User: My target is a DinB-like domain-containing protein from Bacteroidota, possibly just one domain of it. Where does my 66-residue minibinder sit?

Target: MSKLNFNFIFKNAFDTFKVFETIPVEISGILIEGHSKTIWQTLNHLIIWREFQIEKLNNIDSKIDFNESESWIFEWKPNNLNEWKTKIEEFKNQTEQIERIILNLDLSDLKLNEKLKLIQDSSTHLSFHLGEIILIARQKNEYPKPEEMNEFLNQ

Starting binder: MKKKKKKKENKKKILKILIKAFLEQIRKIEEIMANGDDPEVIIIAAPQLAFLRRILRKLVEQMQKN

The predicted pose of the binder on its target:
Amino acid sequence: MSKLNFNFIFKNAFDTFKVFETIPVEISGILIEGHSKTIWQTLNHLIIWREFQIEKLNNIDSKIDFNESESWIFEWKPNNLNEWKTKIEEFKNQTEQIERIILNLDLSDLKLNEKLKLIQDSSTHLSFHLGEIILIARQKNEYPKPEEMNEFLNQ
Amino acid sequence: MKKKKKKKENKKKILKILIKAFLEQIRKIEEIMANGDDPEVIIIAAPQLAFLRRILRKLVEQMQKN
């Protein structure tokens, strides 16, 4: 009676939303030396990419061009705490949507291998940007050090 | 009974493809850590590998349960 699920690919594999819930809005717009983007810009980048990923997984080819450089917003920081929280919730809702799509994948889909590769590439893309976000947050003492992670993730 | 067995077999094949894909990506990032020349990418590779290795472990655990 075990139920197969894939919710960990984007949600539980580093506790993605615990990262965003831990980071205070005050550091979301800080530009750290050696980095070209803020945490706020990176969160919005992930959301824009998730829109593209969901469209591809649903066989929707509505975009004429997807341009990686256009996936970065100009604004360095959110306008307020409510905007920060709303954007995190938007990303959470997208992740739940993509998890439902993955659960319903079928071997008879002619694009199955392409979609599974996209899912893997999307998880890799997320892990890179989560790494960037965590690095910034640790430099600001707003995220647990590596040796604290096991206890932190099990809370 | 036949539909449930077919559905379980389909999901097992999906798991195998994903396990292979994540393992290949992990190996590429391990190579970047060992041989790469971009300091920012190398520094990020450690938490990235932790993320991806946790996913691979969970995929393997699901394969073993099914």

Reply: Its two helices lie across a largely hydrophobic site, which includes the target's Leu4, Phe6 and Phe8 and a helical face bearing Leu116, Gln120 and Phe128. All structures and binding outcomes here are computer predictions, not measurements.

User: What does the substitution p.Ile14Leu do?

Reply: It scores below the starting design. In the binder's first helix, Ile14 rests against the target's Phe6 and Leu116. With leucine there is no reliable placement of the binder, suggesting that shape matters here as well as hydrophobicity.

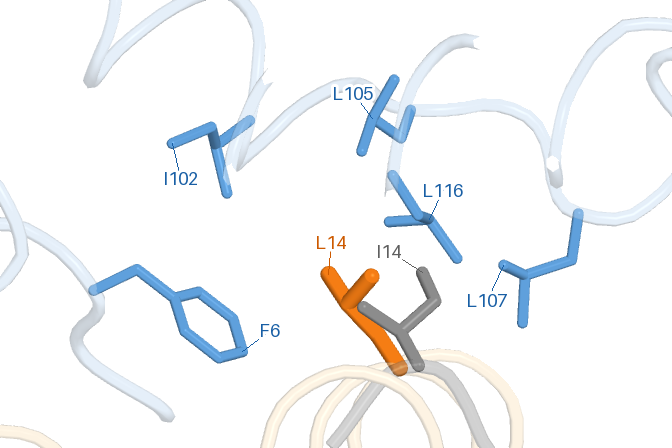
Binder substitution p.Ile14Leu, old side chain gray and new orange, with target Phe6, Ile102, Leu105, Leu107 and Leu116 in blue. Only one of the repeated predictions is pictured each time, with dashes for its possible hydrogen bonds; only those that persist from model to model count as bonds in the text.

User: And p.Gln25His + p.Ile44Met + p.Gln48Thr + p.Phe51Leu?

Reply: This candidate comes out far behind in the prediction. All four original residues touch the target, with second-helix Gln48 hydrogen-bonding to the target's Ser127 and Thr124 backbone. The new arrangement is uncertain, and no single substitution can be blamed.

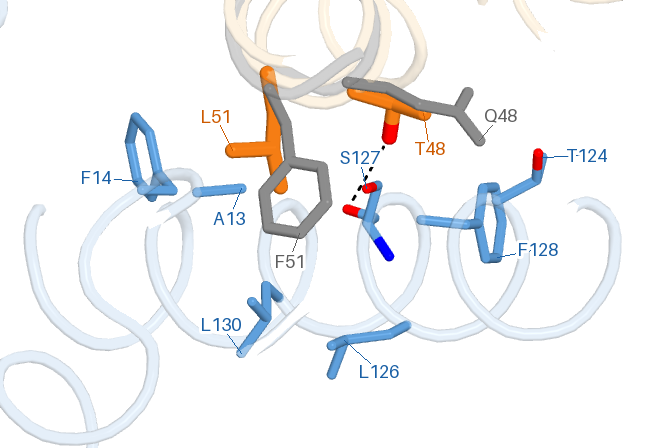
Substitutions p.Phe51Leu + p.Gln48Thr with target Ala13, Phe14, Thr124, Leu126, Ser127, Phe128 and Leu130.

User: What about p.Gln48Ile + p.Leu59Phe?

Reply: It is a far poorer predicted binder, with no dependable pose. Isoleucine cannot make Gln48's side-chain hydrogen bonds, and phenylalanine may crowd the spot where Leu59 meets the target's Phe6 and Phe8.

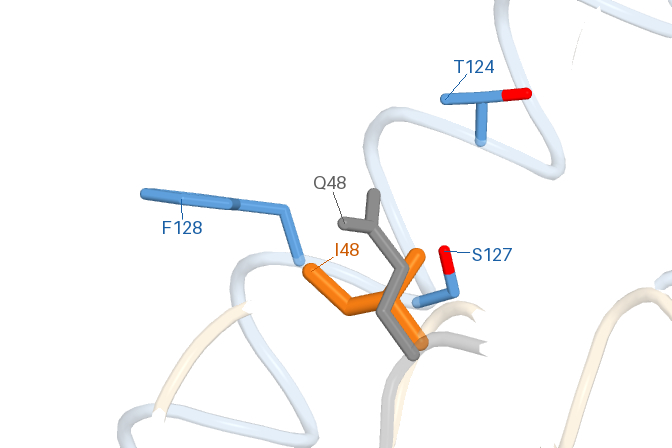
Substitution p.Gln48Ile, laid onto the earlier pose, with target Thr124, Ser127 and Phe128.

User: How does p.Ile14Val + p.Ile17Val fare?

Reply: It scores about level with the start, which stays in place. Both valines still reach the target's Leu116, and Val14 retains the contact with its Phe6. Valine shares isoleucine's branching near the backbone, which may explain why position 14 tolerates it better than leucine.

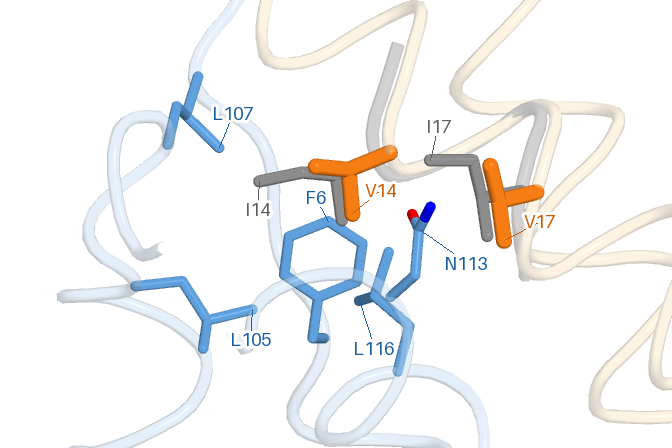
Substitutions p.Ile14Val + p.Ile17Val with target Phe6, Leu105, Leu107, Asn113 and Leu116.

User: And p.Asn10Tyr + p.Gln48Ile?

Reply: That scores far below the start. A bulky ring replaces Asn10, which lies against the target's Leu107, while position 48 loses its amide. The model cannot settle on a pose, so the new contacts are unknown.

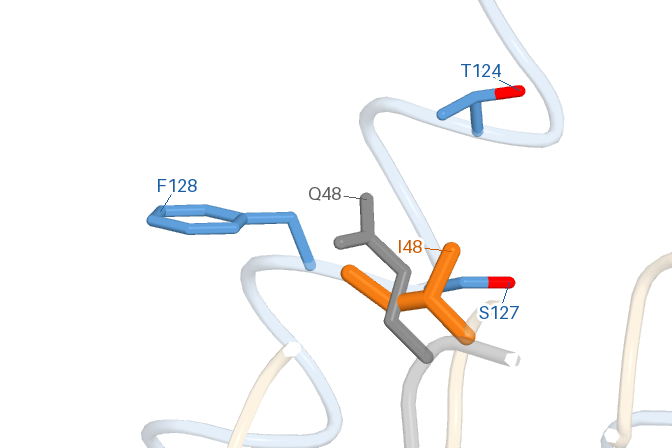
Substitution p.Gln48Ile beside target Thr124, Ser127 and Phe128.

User: What happens with p.Ile17Gly + p.Leu52Phe?

Reply: It falls far behind in the prediction and cannot be placed confidently. Glycine removes the side chain touching the target's Leu116 and may loosen the first helix. Phenylalanine adds bulk where Leu52 meets the target's Ser127.

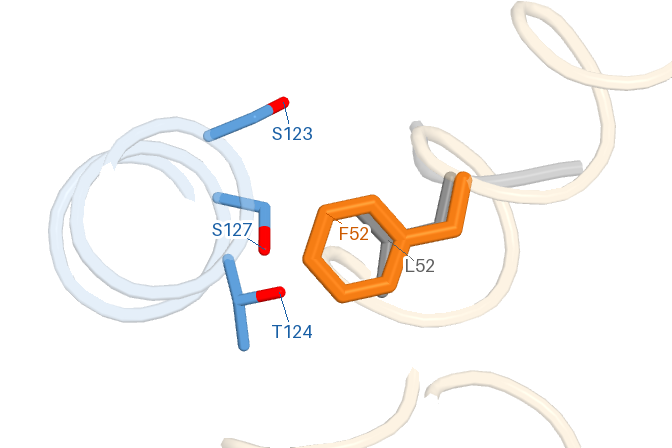
Substitution p.Leu52Phe, laid onto the earlier pose, with target Ser123, Thr124 and Ser127.

User: And p.Phe22Leu + p.Glu40Ser?

Reply: This is a much poorer predicted binder, of uncertain orientation. Phe22 lies against the target's Gln120 and Ser123, whereas Glu40 only grazes its Gly34 and His35. Losing the ring seems the likelier cause, though neither change is isolated.

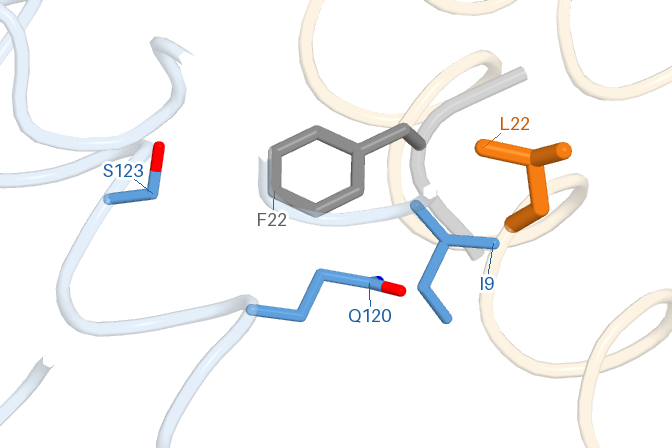
Substitution p.Phe22Leu with target Ile9, Gln120 and Ser123.

User: What about p.Phe51Asn + p.Val60Ile?

Reply: It scores above the start and becomes the best design so far. In the second helix, Phe51 contacts the target's Ala13, Phe14, Leu126, Ser127 and Leu130. Asn51 instead touches Ala13 and Phe17 and hydrogen-bonds to Ser127. Position 60 makes no lasting contact either way, so the polar residue at 51 is the likelier contributor.

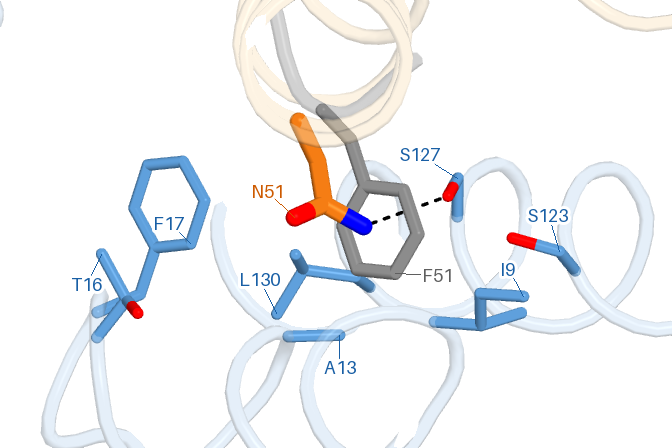
Substitution p.Phe51Asn with target Ile9, Ala13, Thr16, Phe17, Ser123, Ser127 and Leu130.

User: What does p.Gln48Ile do alone on that design?

Reply: It comes out behind in the prediction. Ile48 still touches the target's Ser127 and Phe128 but gives up the hydrogen bond to its Thr124 backbone. The binder's Ile44 and Pro47 also lose contact with target Gly131, hinting at a shifted helix.

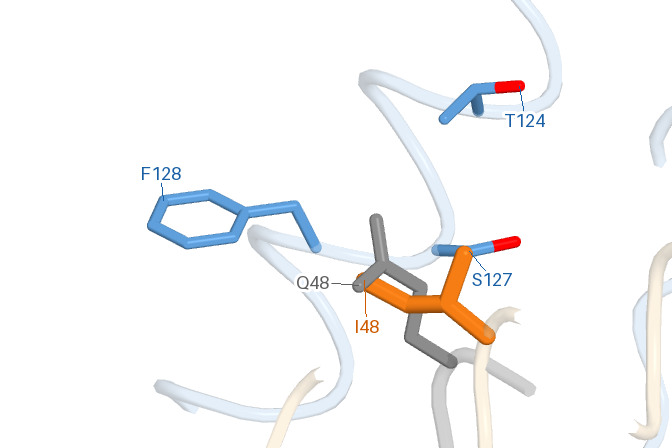
Substitution p.Gln48Ile near target Thr124, Ser127 and Phe128.

User: And p.Lys11Leu + p.Leu18Asp?

Reply: It scores far below the best design so far, without a trustworthy pose. Lys11 touches the target's Leu4, and Leu18 nestles against its Phe6 and Leu116. Putting aspartate's charge into that oily patch is probably costly.

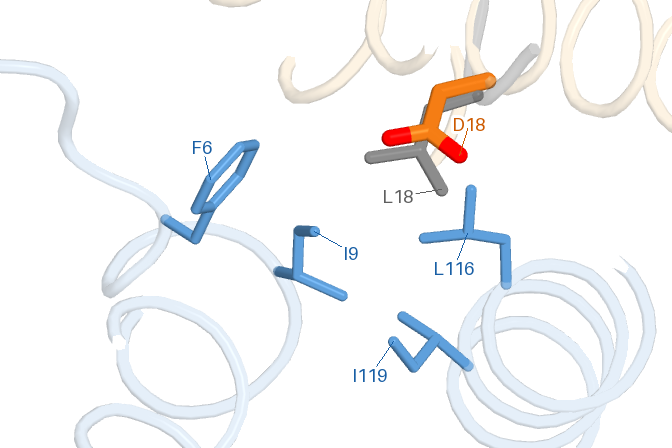
Substitution p.Leu18Asp, laid onto the earlier pose, with target Phe6, Ile9, Leu116 and Ile119.

User: How about p.Asn10Glu + p.Leu18Met + p.Leu59Ile + p.Lys65Trp?

Reply: This candidate is a far poorer predicted binder. Both leucines contact the target's Phe6, so reshaping them may spoil the fit. However, the residues beside target Leu107 and Ser2 change too, and no clear pose emerges to separate the effects.

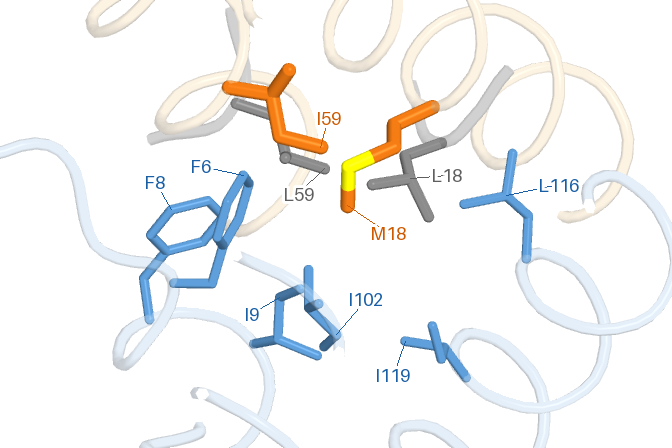
Substitutions p.Leu18Met + p.Leu59Ile with target Phe6, Phe8, Ile9, Ile102, Leu116 and Ile119.

User: What does p.Asn51Asp do?

Reply: It comes out ahead in the prediction and is carried forward. Asp51 keeps the hydrogen bond to the target's Ser127, adds one to its Ala13 backbone and touches its Asn12. A carboxylate is a strong acceptor for backbone NH groups, which plausibly explains the gain. Elsewhere, binder Gln25 gains a hydrogen bond to target Gln120, though binder Lys28 nears the like-charged target Lys117.

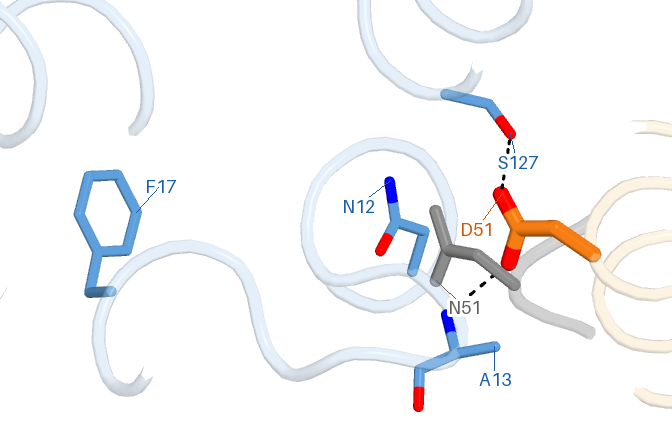
Substitution p.Asn51Asp with target Asn12, Ala13, Phe17 and Ser127.

User: And p.Lys11Gln + p.Ala21Val?

Reply: The pair gives a better predicted binder, and both are kept. Gln11 touches the target's Leu4 as lysine does. Val21 keeps alanine's contact with target Gln120 and also reaches Lys117, perhaps filling spare room beside the first helix. Binder Asp51 loses its bond to target Ser127, so that bond appears dispensable.

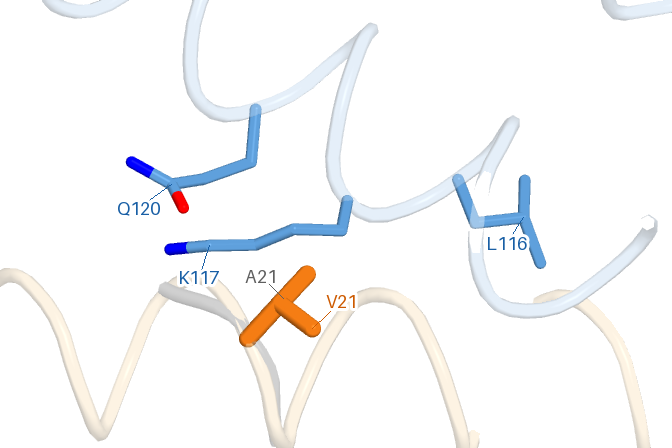
Substitution p.Ala21Val with target Leu116, Lys117 and Gln120.

User: What about p.Ile14Leu + p.Lys28Glu + p.Gln48Ile + p.Asp51Asn?

Reply: It scores far below the best design so far. On the target, the hydrogen bonds to Asn12 and the Thr124 backbone disappear, and the binder's Leu14 trades target Leu105 for Phe6 and Leu107. Glu28 removes the like-charge pairing with target Lys117, but any benefit is outweighed.

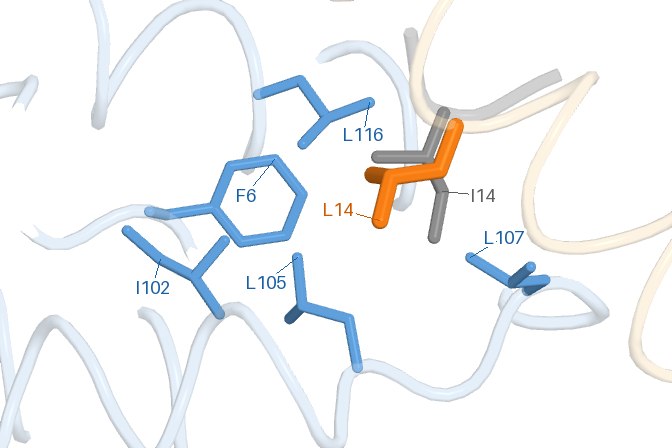
Substitution p.Ile14Leu with target Phe6, Ile102, Leu105, Leu107 and Leu116.

User: And p.Gln25Lys + p.Leu59Met?

Reply: The prediction is essentially unchanged, so the pair is not adopted. Lys25 keeps the target's Gln120 but loses Thr124, while Met59 keeps its Phe8 but loses Phe6. New contacts, including a hydrogen bond from binder Gln11 to the target's Leu103 backbone, may compensate.

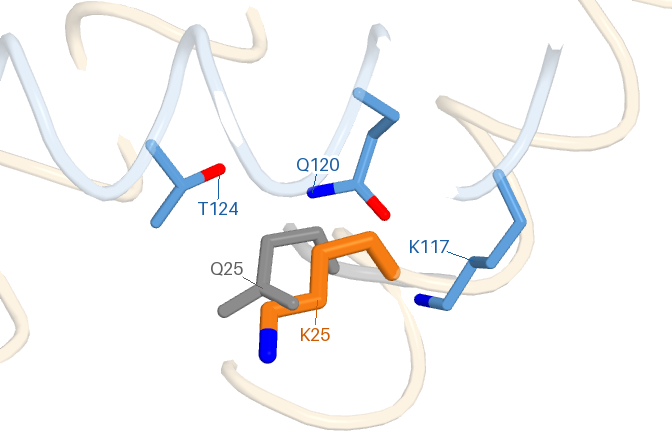
Substitution p.Gln25Lys with target Lys117, Gln120 and Thr124.

User: How does p.Val21Asn + p.Lys65Thr fare?

Reply: It is a poorer predicted binder. Asn21 hydrogen-bonds to the target's Leu116 backbone but loses valine's contact with Lys117, while position 65 only brushes target Ser2 either way. Nonpolar packing at 21 seems worth more than the added bond.

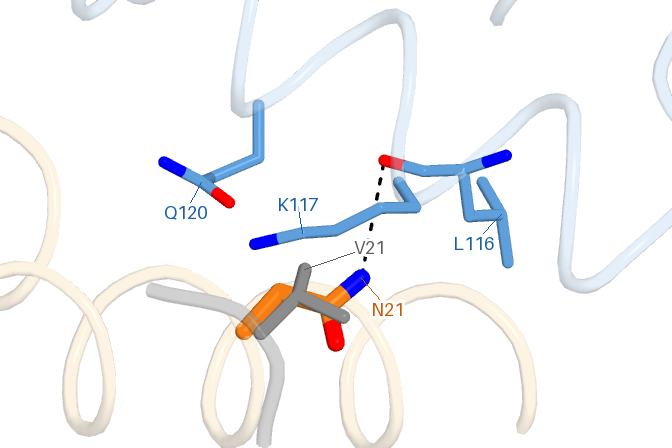
Substitution p.Val21Asn with target Leu116, Lys117 and Gln120.

User: What about p.Lys7Glu + p.Gln25Lys + p.Gln48Ile + p.Asn66Ile?

Reply: This candidate scores above the best design so far and replaces it. Lys25 touches the target's Gln120 and Thr124, as glutamine does. Ile48 keeps only target Phe128, Glu7 has no stable contact, and Ile66 skims target Leu4. Elsewhere, binder Ile17 reaches target Asn113, and binder Lys28 no longer sits near target Lys117. The contacts do not clearly explain the gain, especially as p.Gln48Ile alone scores lower on an earlier design.

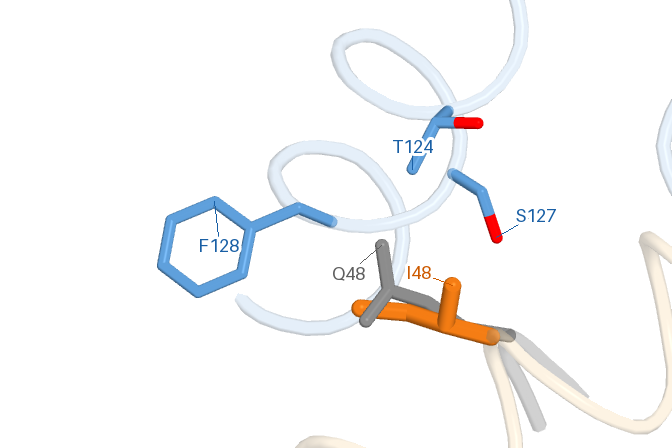
Substitution p.Gln48Ile alongside target Thr124, Ser127 and Phe128.

User: And p.Ile48Ser?

Reply: It comes out behind in the prediction, so isoleucine stays. Serine hydrogen-bonds to the backbone of the target's Phe128 instead of packing against that residue. Glutamine and isoleucine both provide that packing, so serine may simply be too small.

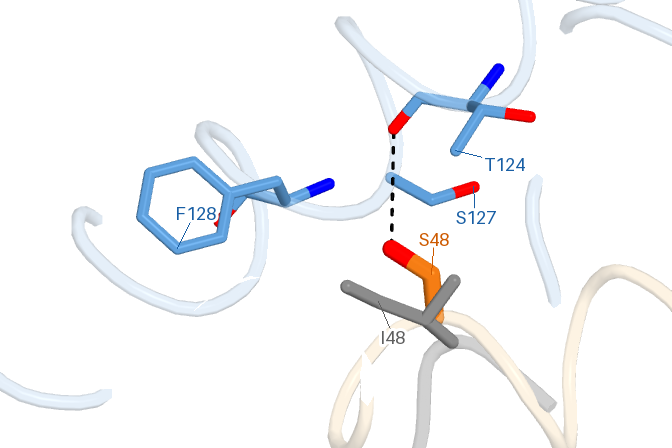
Substitution p.Ile48Ser with target Thr124, Ser127 and Phe128.

User: Which design is best overall?

Reply: The one carrying p.Lys7Glu + p.Lys11Gln + p.Ala21Val + p.Gln25Lys + p.Gln48Ile + p.Phe51Asp + p.Val60Ile + p.Asn66Ile. It is a far better predicted binder than the start, with a confidently modelled interface.

Final binder: MKKKKKEKENQKKILKILIKVFLEKIRKIEEIMANGDDPEVIIIAAPILADLRRILRKLIEQMQKI

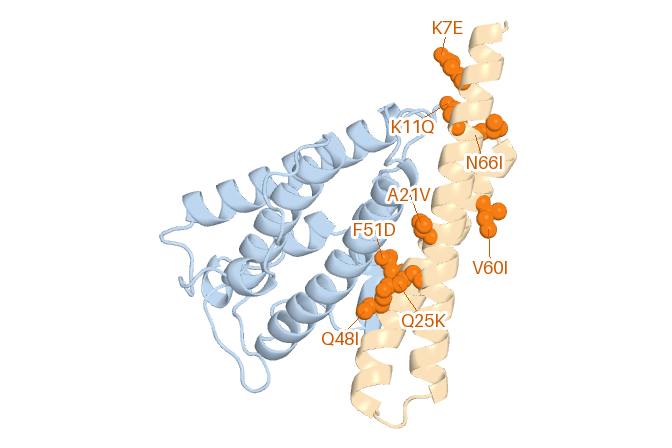
The whole final complex, target pale blue and binder pale orange, with side chains that differ from the start as orange spheres.

User: So what does this target want from a binder?

Reply: The predictions favor a hydrophobic face on each helix. The binder's Ile14, Leu15, Ile17 and Leu18 cover the patch around target Phe6 and Leu116, while its Ile55 and Leu59 gather around target Phe8. Compact Val21 and aromatic Phe22 sit against target Gln120.

At binder position 51, they favor a short hydrogen-bond acceptor, aspartate over asparagine, facing target Asn12 and the Ala13 backbone. Position 48 appears to need enough bulk to cover target Phe128, with the choice of glutamine or isoleucine depending on the surrounding sequence.

They argue against leucine at 14 and serine at 48. Less certainly, since these substitutions come with others, they also disfavor glycine at 17, a charge at 18, asparagine at 21 and losing the ring at 22.